Reshaping an antibody against a phosphopantetheine-binding protein

The starting design was an antibody Fv, a VH paired with a VL, that had no reliably predicted position on its target, a phosphopantetheine-binding protein from Rhodococcus sp. BP22. All structures and binding effects here were computed, not observed.

Target, possibly one domain of the protein: PELGRKSEFRSPETVQQQKIADVFTELLDGRRIGIDESFFDLGGNSLVATRLVARVNAELGTGLRVLDLFEAPTIEELALRAESSEARGVRPVLGVVERPSVIPLS

Starting design: VH: QVQLQESGPGLVKPSETLSLTCTVSGGSLRGARWSWIRQPPGKGLEWIGYILYRGYTNYNPSLKSRVTISVDTAKNQFSLNLNSVTAADTAVYYCARQPGRSRRSRGYSLPFDVWGQGTPVTVSS VL: DIVMTQSPLSLPVTPGEPASMSCRSSQSDPLLRLLLKPDWYLQKPGQSPQLLIYLTSNRASGVSDRFSGSGSGTNFTLKISRVEAEDVGVYYCMQNLEGPPTFGPGTKVDIK

Computed backbone of the complex, before any changes:
């Protein structure tokens, strides 16, 4: 019998979310994290948080701060913050952009 | 309205396993951290670890090699096993809840907002 | 592990008077100091701990406005504006920012 609807595991929906998810997984000992699950509820701590922010900034060319992770502790929330912080980050070196799994609006 | 109640033997022999259960009433196990915390006689509080509804655990490094926390969702319970006990493990053992995220808490640490009444455990021959 | 210290360890009080106690963290990282927001718990004689203040300054549901918390960095204060007999017990501060959650040794408040 169904006692109530279980939350579904939510996978990354964008390339940016996937990159952040990979960093989360690496720093949480290989555990896969849904994009709506909090870093701090799943074994994250403040020391690991500083490493996460540095790694995400390096991967995405963004200027996130540790405060941003405390205010936006899920992959989907942090991805939105990362978009806003691109103006503060070091511009990425021109490179090949991987094709997204979702076809762009055309 | 959430209430927590510890149960289990009050006396455990050295080298054996201490086993306690916390029964949760008035609420679901979902969306919160469920902790064990102990207090030796006349001393302060020591966090042992927590478990999430889905089974993820996080333990105090000082106890990690001896601790297992588990959850029984059908009974709305979570349990503590502490292996190879000694007199140093004599304490009152509490279960406690950390609530889910709120607007104010976001990623910041969540308090232990509900505690059981505590169960004294003595380790003695 | 982050060490929380509290002073005084014993605080004799007179009903009707204000009381104040402090809590300090051994946190050394300048950025993490800015994020530290400890909680405060009261353990009345013979009882379980109960939450008083969370995230430095927020009163828990049902806690009298006689209690207030403040502080930043590594130094934090709990104040009682007018002590009542029911305030007797041990007051613990706790950090849950880095490593395992750790409690201070407590400030024991007694009526003198």
């Amino acid at each position: 019998p169904e006692l109530g609807r279980k939350s579904e595991f939510r996978s990354p929906e964008t390339v940016q979310q996937q990159k952040i998810a990979d960093v989360f997984t690496e720093l949480l000992d290989g555990r896969r994290i849904g994009i709506d699950e909090s870093f701090f509820d799943l074994g994250g701590n403040s020391l690991v948080a500083t490493r996460l922010v540095a790694r995400v900034n390096a991967e995405l060319g963004t200027g996130l701060r540790v405060l941003d992770l405390f205010e936006a502790p899920t992959i989907e929330e942090l991805a939105l913050r990362a978009e806003s912080s691109e103006a503060r980050g070091v511009r990425p070196v021109l490179g090949v952009v991987e094709r997204p799994s979702v076809i762009p609006l055309s | 309205q959430v209430q927590l109640q510890e149960s289990g033997p009050g006396l455990v022999k050295p080298s054996e396993t201490l086993s306690l259960t916390c029964t949760v009433s008035g609420g679901s196990l979902r969306g919160a951290r469920w902790s064990w915390i102990r207090q030796p006689p006349g001393k302060g509080l020591e966090w042992i670890g927590y478990i999430l509804y889905r089974g993820y655990t996080n333990y105090n490094p000082s106890l990690k090699s001896r601790v297992t926390i588990s959850v029984d969702t059908a009974k709305n319970q979570f349990s503590l096993n502490l292996n190879s006990v000694t007199a140093a493990d004599t304490a009152v053992y509490y279960c406690a809840r950390q609530p889910g995220r709120s607007r104010r808490s976001r990623g910041y640490s969540l308090p232990f907002d509900v505690w059981g009444q505590g169960t004294p455990v003595t380790v003695s021959s | 592990d982050i060490v929380m210290t509290q002073s005084p360890l014993s605080l004799p009080v007179t009903p009707g008077e204000p009381a104040s106690m402090s809590c300090r963290s051994s946190q050394s990282d300048p950025l993490l100091r800015l994020l530290l927001k400890p909680d405060w718990y009261l353990q009345k004689p013979g009882q379980s701990p109960q939450l008083l203040i969370y995230l430095t300054s927020n009163r828990a549901s049902g806690v009298s406005d006689r209690f207030s918390g403040s502080g930043s960095g590594t130094n934090f204060t709990l104040k009682i504006s007018r002590v009542e007999a029911e305030d007797v017990g041990v007051y613990y501060c706790m950090q849950n920012l880095e490593g395992p959650p750790t409690f201070g040794p407590g400030t024991k408040v007694d009526i003198k």

Numbering runs sequentially along each chain. Binder residues are marked VH or VL, and unmarked residues belong to the target.

Grafting VH R101Y onto the starting design improved its predicted grip. With arginine at this CDR-H3 position, the antibody had found no settled pose. The tyrosine lay against P73, T74 and E77 and hydrogen-bonded to E77. A flat ring tipped with a hydroxyl plausibly suited this mix of nonpolar and acidic surface. The variant became the best design so far.

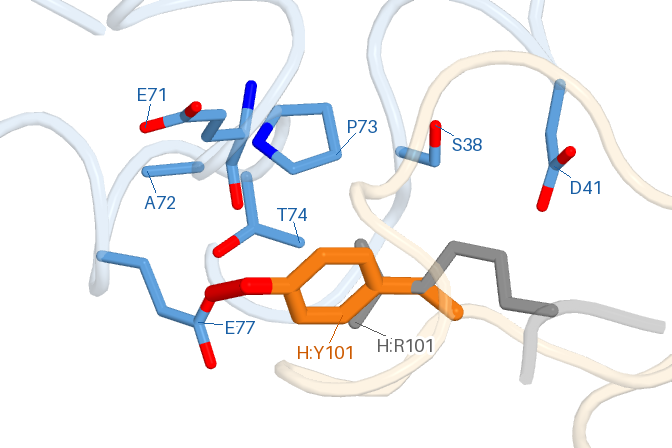
VH R101Y near target S38, P73, T74 and E77, with the old side chain gray, the new one orange and target residues blue. Dashes in these pictures mark polar contacts in a single prediction; some don't hold up in repeat predictions, and the text doesn't count them.

With VH Q98T, VH S105R and VL E98D, predicted binding improved, and all three were kept. Neither VH position touched the target steadily, before or after. In CDR-L3, the glutamate had only grazed S46, whereas the shorter aspartate hydrogen-bonded to it. The pose also shifted, bringing VH Y101 against S38. The aspartate may have placed its carboxylate better, but the gain belonged to the three mutations together.

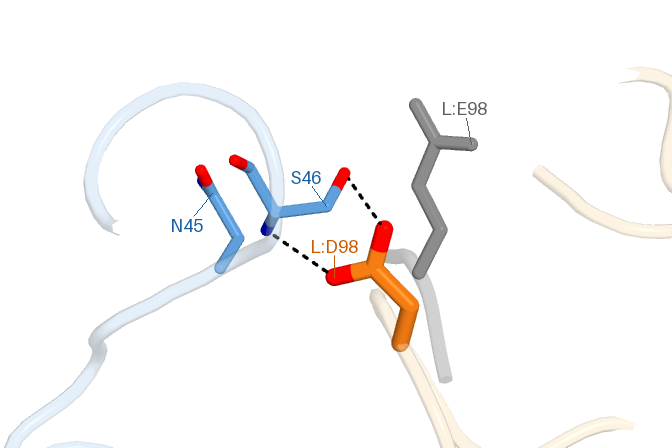
VL E98D beside target N45 and S46.

Once VH Y56T, VH Y101T and VL L97W were introduced, the antibody became a far weaker predicted binder, with no dependable pose. VH Y56 had rested on R31 and L42 and hydrogen-bonded to the backbone of L42 and G43. VH Y101 had covered S38, P73, T74 and E77, and VL L97 had leaned on F70. Threonine lacks tyrosine's reach and tryptophan needs more room than leucine, so any of the three could have contributed. None was kept.

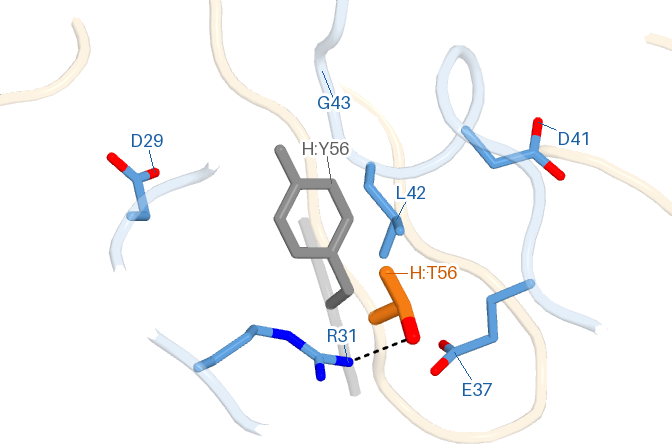
VH Y56T with target R31, L42 and G43.

The mutation VH A32Y was expected to improve binding, and it was carried forward. Neither alanine nor tyrosine at this CDR-H1 position made steady contact with the target, so the contacts did not explain the gain. The larger side chain may have supported nearby loops.

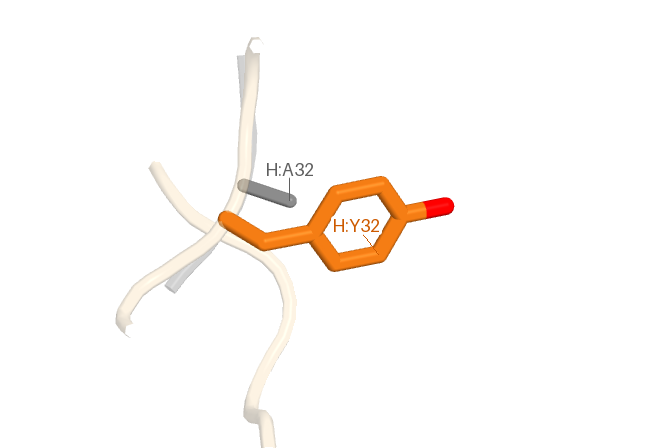
VH A32Y, with no target residue close enough to be drawn.

For VH G107P with VH S109G, the computed verdict was a gain, and both joined the best design so far. These CDR-H3 positions stayed clear of steady target contact throughout. Proline restricts a backbone and glycine frees it, so the pair may have favored a more suitable loop shape.

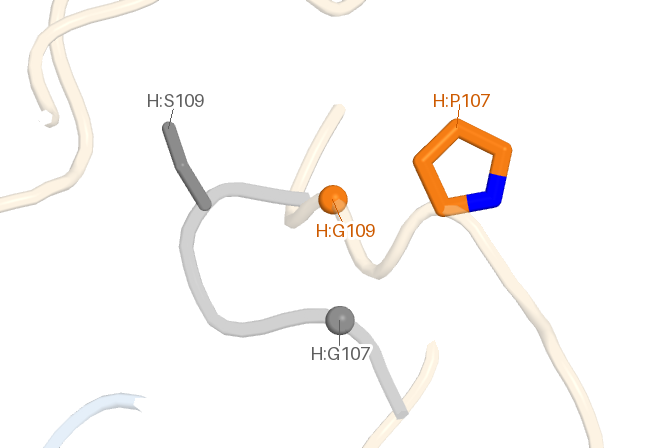
VH G107P and VH S109G, with the old binder laid onto the new pose and no target residue close enough to be drawn.

Grafting VH R30S and VH Y50L onto the best design so far loosened its predicted grip. VH R30 had only brushed S7, but VH Y50 had pressed against D41 and hydrogen-bonded to the backbone of F40 and D41. Neither replacement held a contact, and a leucine side chain cannot form such bonds. As the pose moved, VH R33 lost its bond to the F40 backbone, and VH Y56 traded its backbone partner L42 for R32. New packing by VH P107 on P73 and VH Y108 on F40 evidently did not compensate, and the variant was dropped.

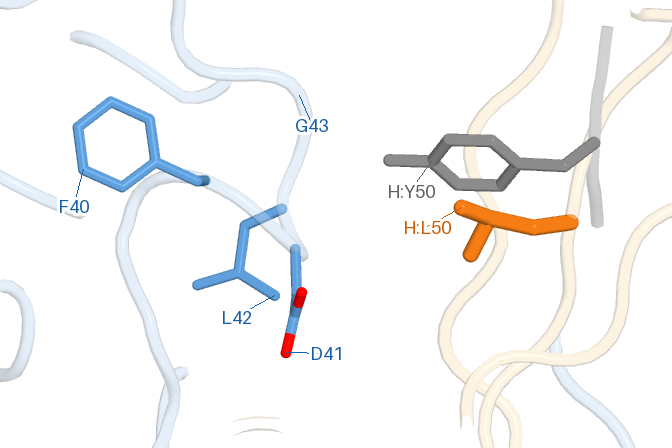
VH Y50L facing target F40, D41, L42 and G43.

With VH R54W, VH Y101W and VH R106Y, predicted binding weakened sharply. VH R54 had packed on F9 and formed a salt bridge with E37, while its replacement lay on R5 and L42. VH W101 retained the tyrosine's packing and its backbone bond to D41 but not the hydrogen bond to E77. VH Y106 lost the arginine's faint touch on E71 and E77, and in the shifted pose VH Y50 let go of the F40 backbone. Removing two positive charges near acidic residues was a plausible cause. The mutations were discarded.

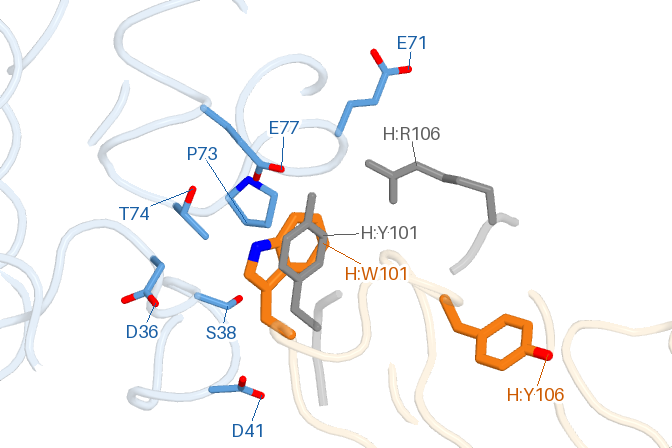
VH Y101W and VH R106Y near target S38, D41, E71, P73, T74 and E77.

Once VH Y101R, VH R103L and VL L34R were introduced, the antibody became a weaker binder in the prediction. VH R101 kept the backbone bond to D41 but lay on F40, giving up the tyrosine's other contacts. VH L103 lost the arginine's slight contact with E77, and VL position 34 had no steady contact either way. The pose changed, placing VH P107 on E71 and breaking the salt bridge from VH R54 to E37. No single mutation could be blamed, and none was retained.

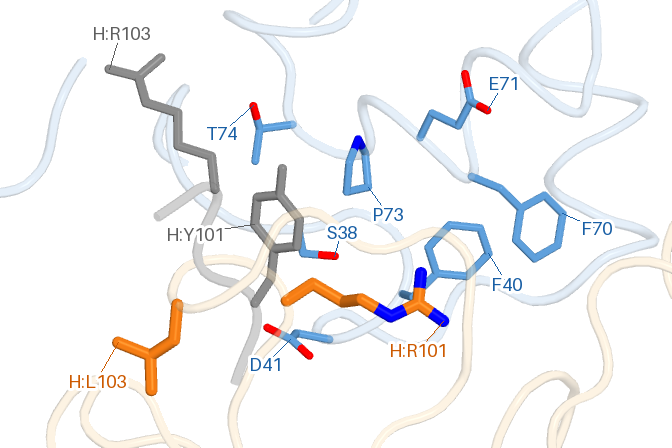
VH Y101R and VH R103L near target F40, D41, F70 and P73.

Together, VH Y50S and VL L34E were expected to weaken binding, and they were set aside. The VL position again made no steady contact. Serine has a hydroxyl but was probably too short to reach F40 and D41, and all the tyrosine's contacts vanished. In the altered pose, VH Y56 again switched from the L42 backbone to R32, and VH Y101 stopped packing on E77, although VH R103 gained a salt bridge with E76. Two similar losses suggested that VH Y50 helped to position the interface, though it was never mutated alone.

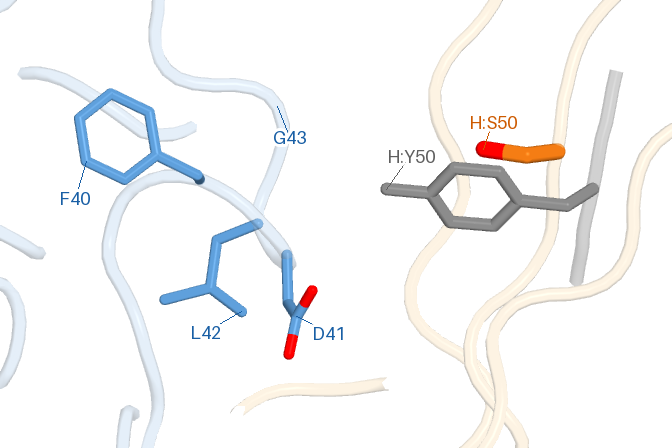
VH Y50S facing target F40, D41, L42 and G43.

For VL L36F, the computed verdict was a loss, so the leucine stayed. Neither side chain at this CDR-L1 position touched the target steadily, and the only new contact was VH R30 against K6. The interface offered no clear explanation, although the ring may have fitted poorly within the antibody.

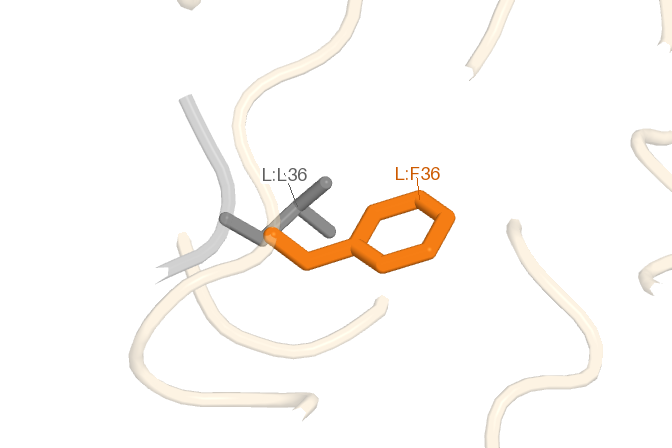
VL L36F, with no target residue close enough to be drawn.

Grafting VH R30T and VL D98Q onto the best design so far greatly loosened its predicted grip. VH T30 lost the marginal contact with S7. VL D98 had packed on S46 and hydrogen-bonded to both its side chain and backbone, whereas the longer, neutral glutamine merely skimmed it. The pose moved, pulling VL L97 off F70 and VH Y56 off G43, while new contacts included a salt bridge from VH R54 to D36. Losing the hold on S46 seemed the likelier cause, and both mutations were rejected.

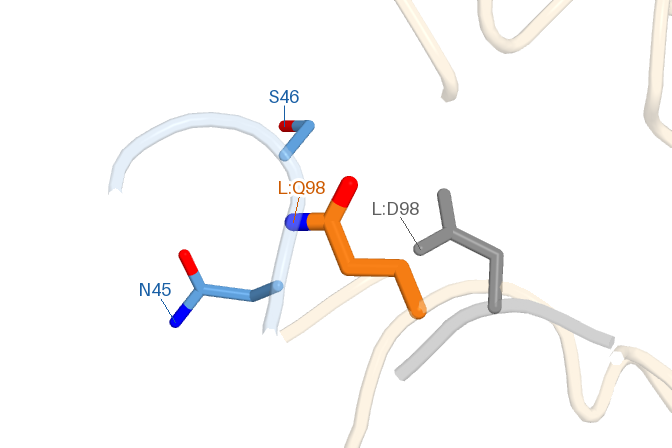
VL D98Q beside target N45 and S46.

With VH Y101R and VH Y108P, predicted binding improved, and both were carried forward. The restored arginine gave up the tyrosine's contacts with S38, T74 and E77, but kept the packing on P73 and the backbone bond to D41, and added a hydrogen bond to the F70 backbone. VH P108 lightly touched F70, where the tyrosine had made no steady contact. VH S102 now packed on E37 and made backbone hydrogen bonds involving S38 and D41. The same arginine had appeared earlier in a losing variant, so its value probably depended on its neighbors, perhaps on a loop shaped by the added proline.

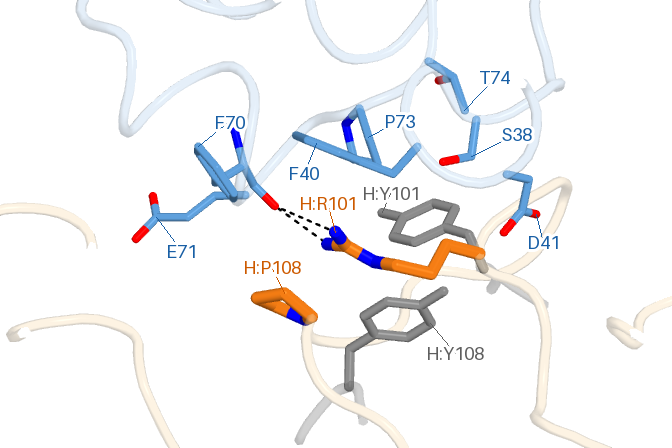
VH Y101R and VH Y108P near target D41, F70 and P73.

Once VH Y53G and VH Y56W were introduced, the antibody was predicted to bind about as well as before. VH position 53 had no steady contact in either form. The tryptophan kept the tyrosine's contacts with R31 and L42, including the backbone hydrogen bond, and exchanged G43 for L28 and I33. VH Y50 gained packing on D41, and VH R54 bonded to the R32 backbone. This site seemed to accept another large aromatic, but the extra contacts brought no net benefit, and the best design so far stood.

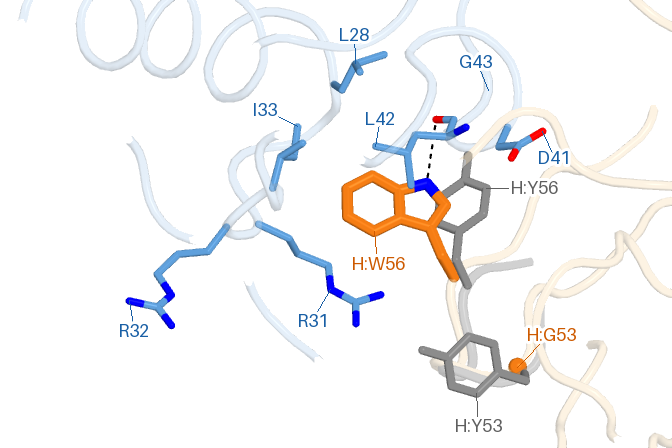
VH Y56W and VH Y53G near target L28, R31, I33, L42 and G43.

The pair VH R33Q and VL D98E was expected to weaken binding severely, and it left no trustworthy pose. VH R33 had packed and formed a salt bridge with D41 while hydrogen-bonding to the F40 backbone, and VL D98 had held S46. Glutamine removed the charge needed for the bridge, while glutamate kept the aspartate's charge but lengthened its reach. Either or both could have mattered, and neither was kept.

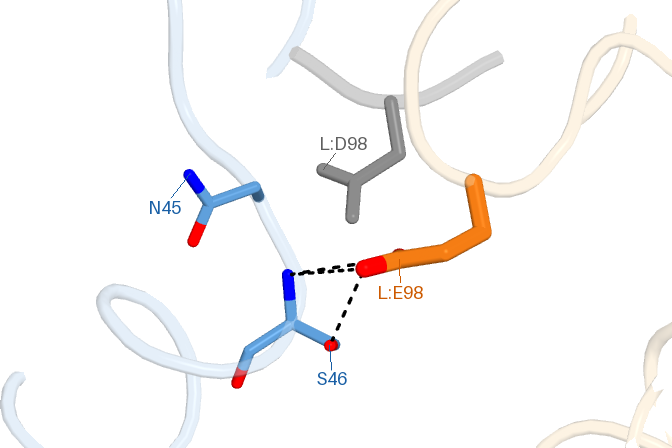
VL D98E beside target N45 and S46.

The overall best design was the variant that introduced VH Y101R with VH Y108P. It had a confidently modelled interface and was predicted to bind far better than the start. It carried VH A32Y, Q98T, S105R, G107P, Y108P and S109G, plus VL E98D, while VH position 101 had returned to its original arginine.

Final design: VH: QVQLQESGPGLVKPSETLSLTCTVSGGSLRGYRWSWIRQPPGKGLEWIGYILYRGYTNYNPSLKSRVTISVDTAKNQFSLNLNSVTAADTAVYYCARTPGRSRRRRPPGLPFDVWGQGTPVTVSS VL: DIVMTQSPLSLPVTPGEPASMSCRSSQSDPLLRLLLKPDWYLQKPGQSPQLLIYLTSNRASGVSDRFSGSGSGTNFTLKISRVEAEDVGVYYCMQNLDGPPTFGPGTKVDIK

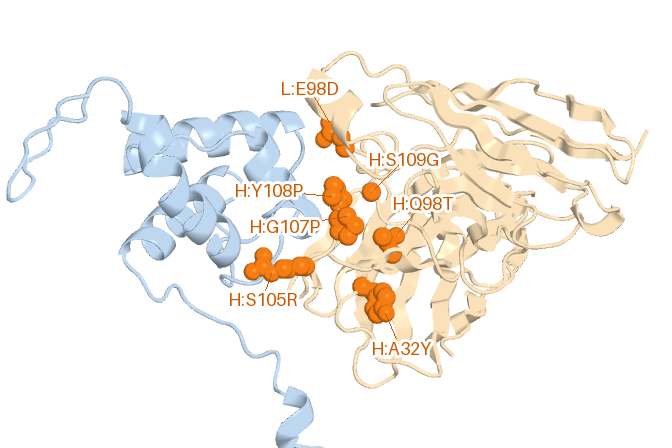
The whole final complex, with the target pale blue, the binder pale orange and side chains that differ from the start as orange spheres.

For this target, the predictions favored positive charge facing the acidic surface. In the final model, VH R33 paired with D41, VH R54 with E37, VH R103 with D36 and VH R105 with E77. Around F40 to G43, they favored long side chains able to bond to exposed backbone, with tyrosine at VH 50 and tyrosine or tryptophan at VH 56. VH L52 and the small, polar VH S102 also met D41, while VH position 101 accommodated tyrosine or arginine against P73, depending on context.

On the VL side, the models favored leucines at VL 31, 32, 35 and 97 over the greasy patch of V66, L67 and F70, and a short acidic residue at VL 98 for S46. Residues with little target contact mattered too, notably VH Y32 and the prolines and glycine of CDR-H3, taken as a group. Although mostly tested in combination, the changes that the predictions argued against were shrinking VH Y50 or VH Y56, removing the charge of VH R33 or VH R54, lengthening VL D98, and enlarging VL L36 or VL L97.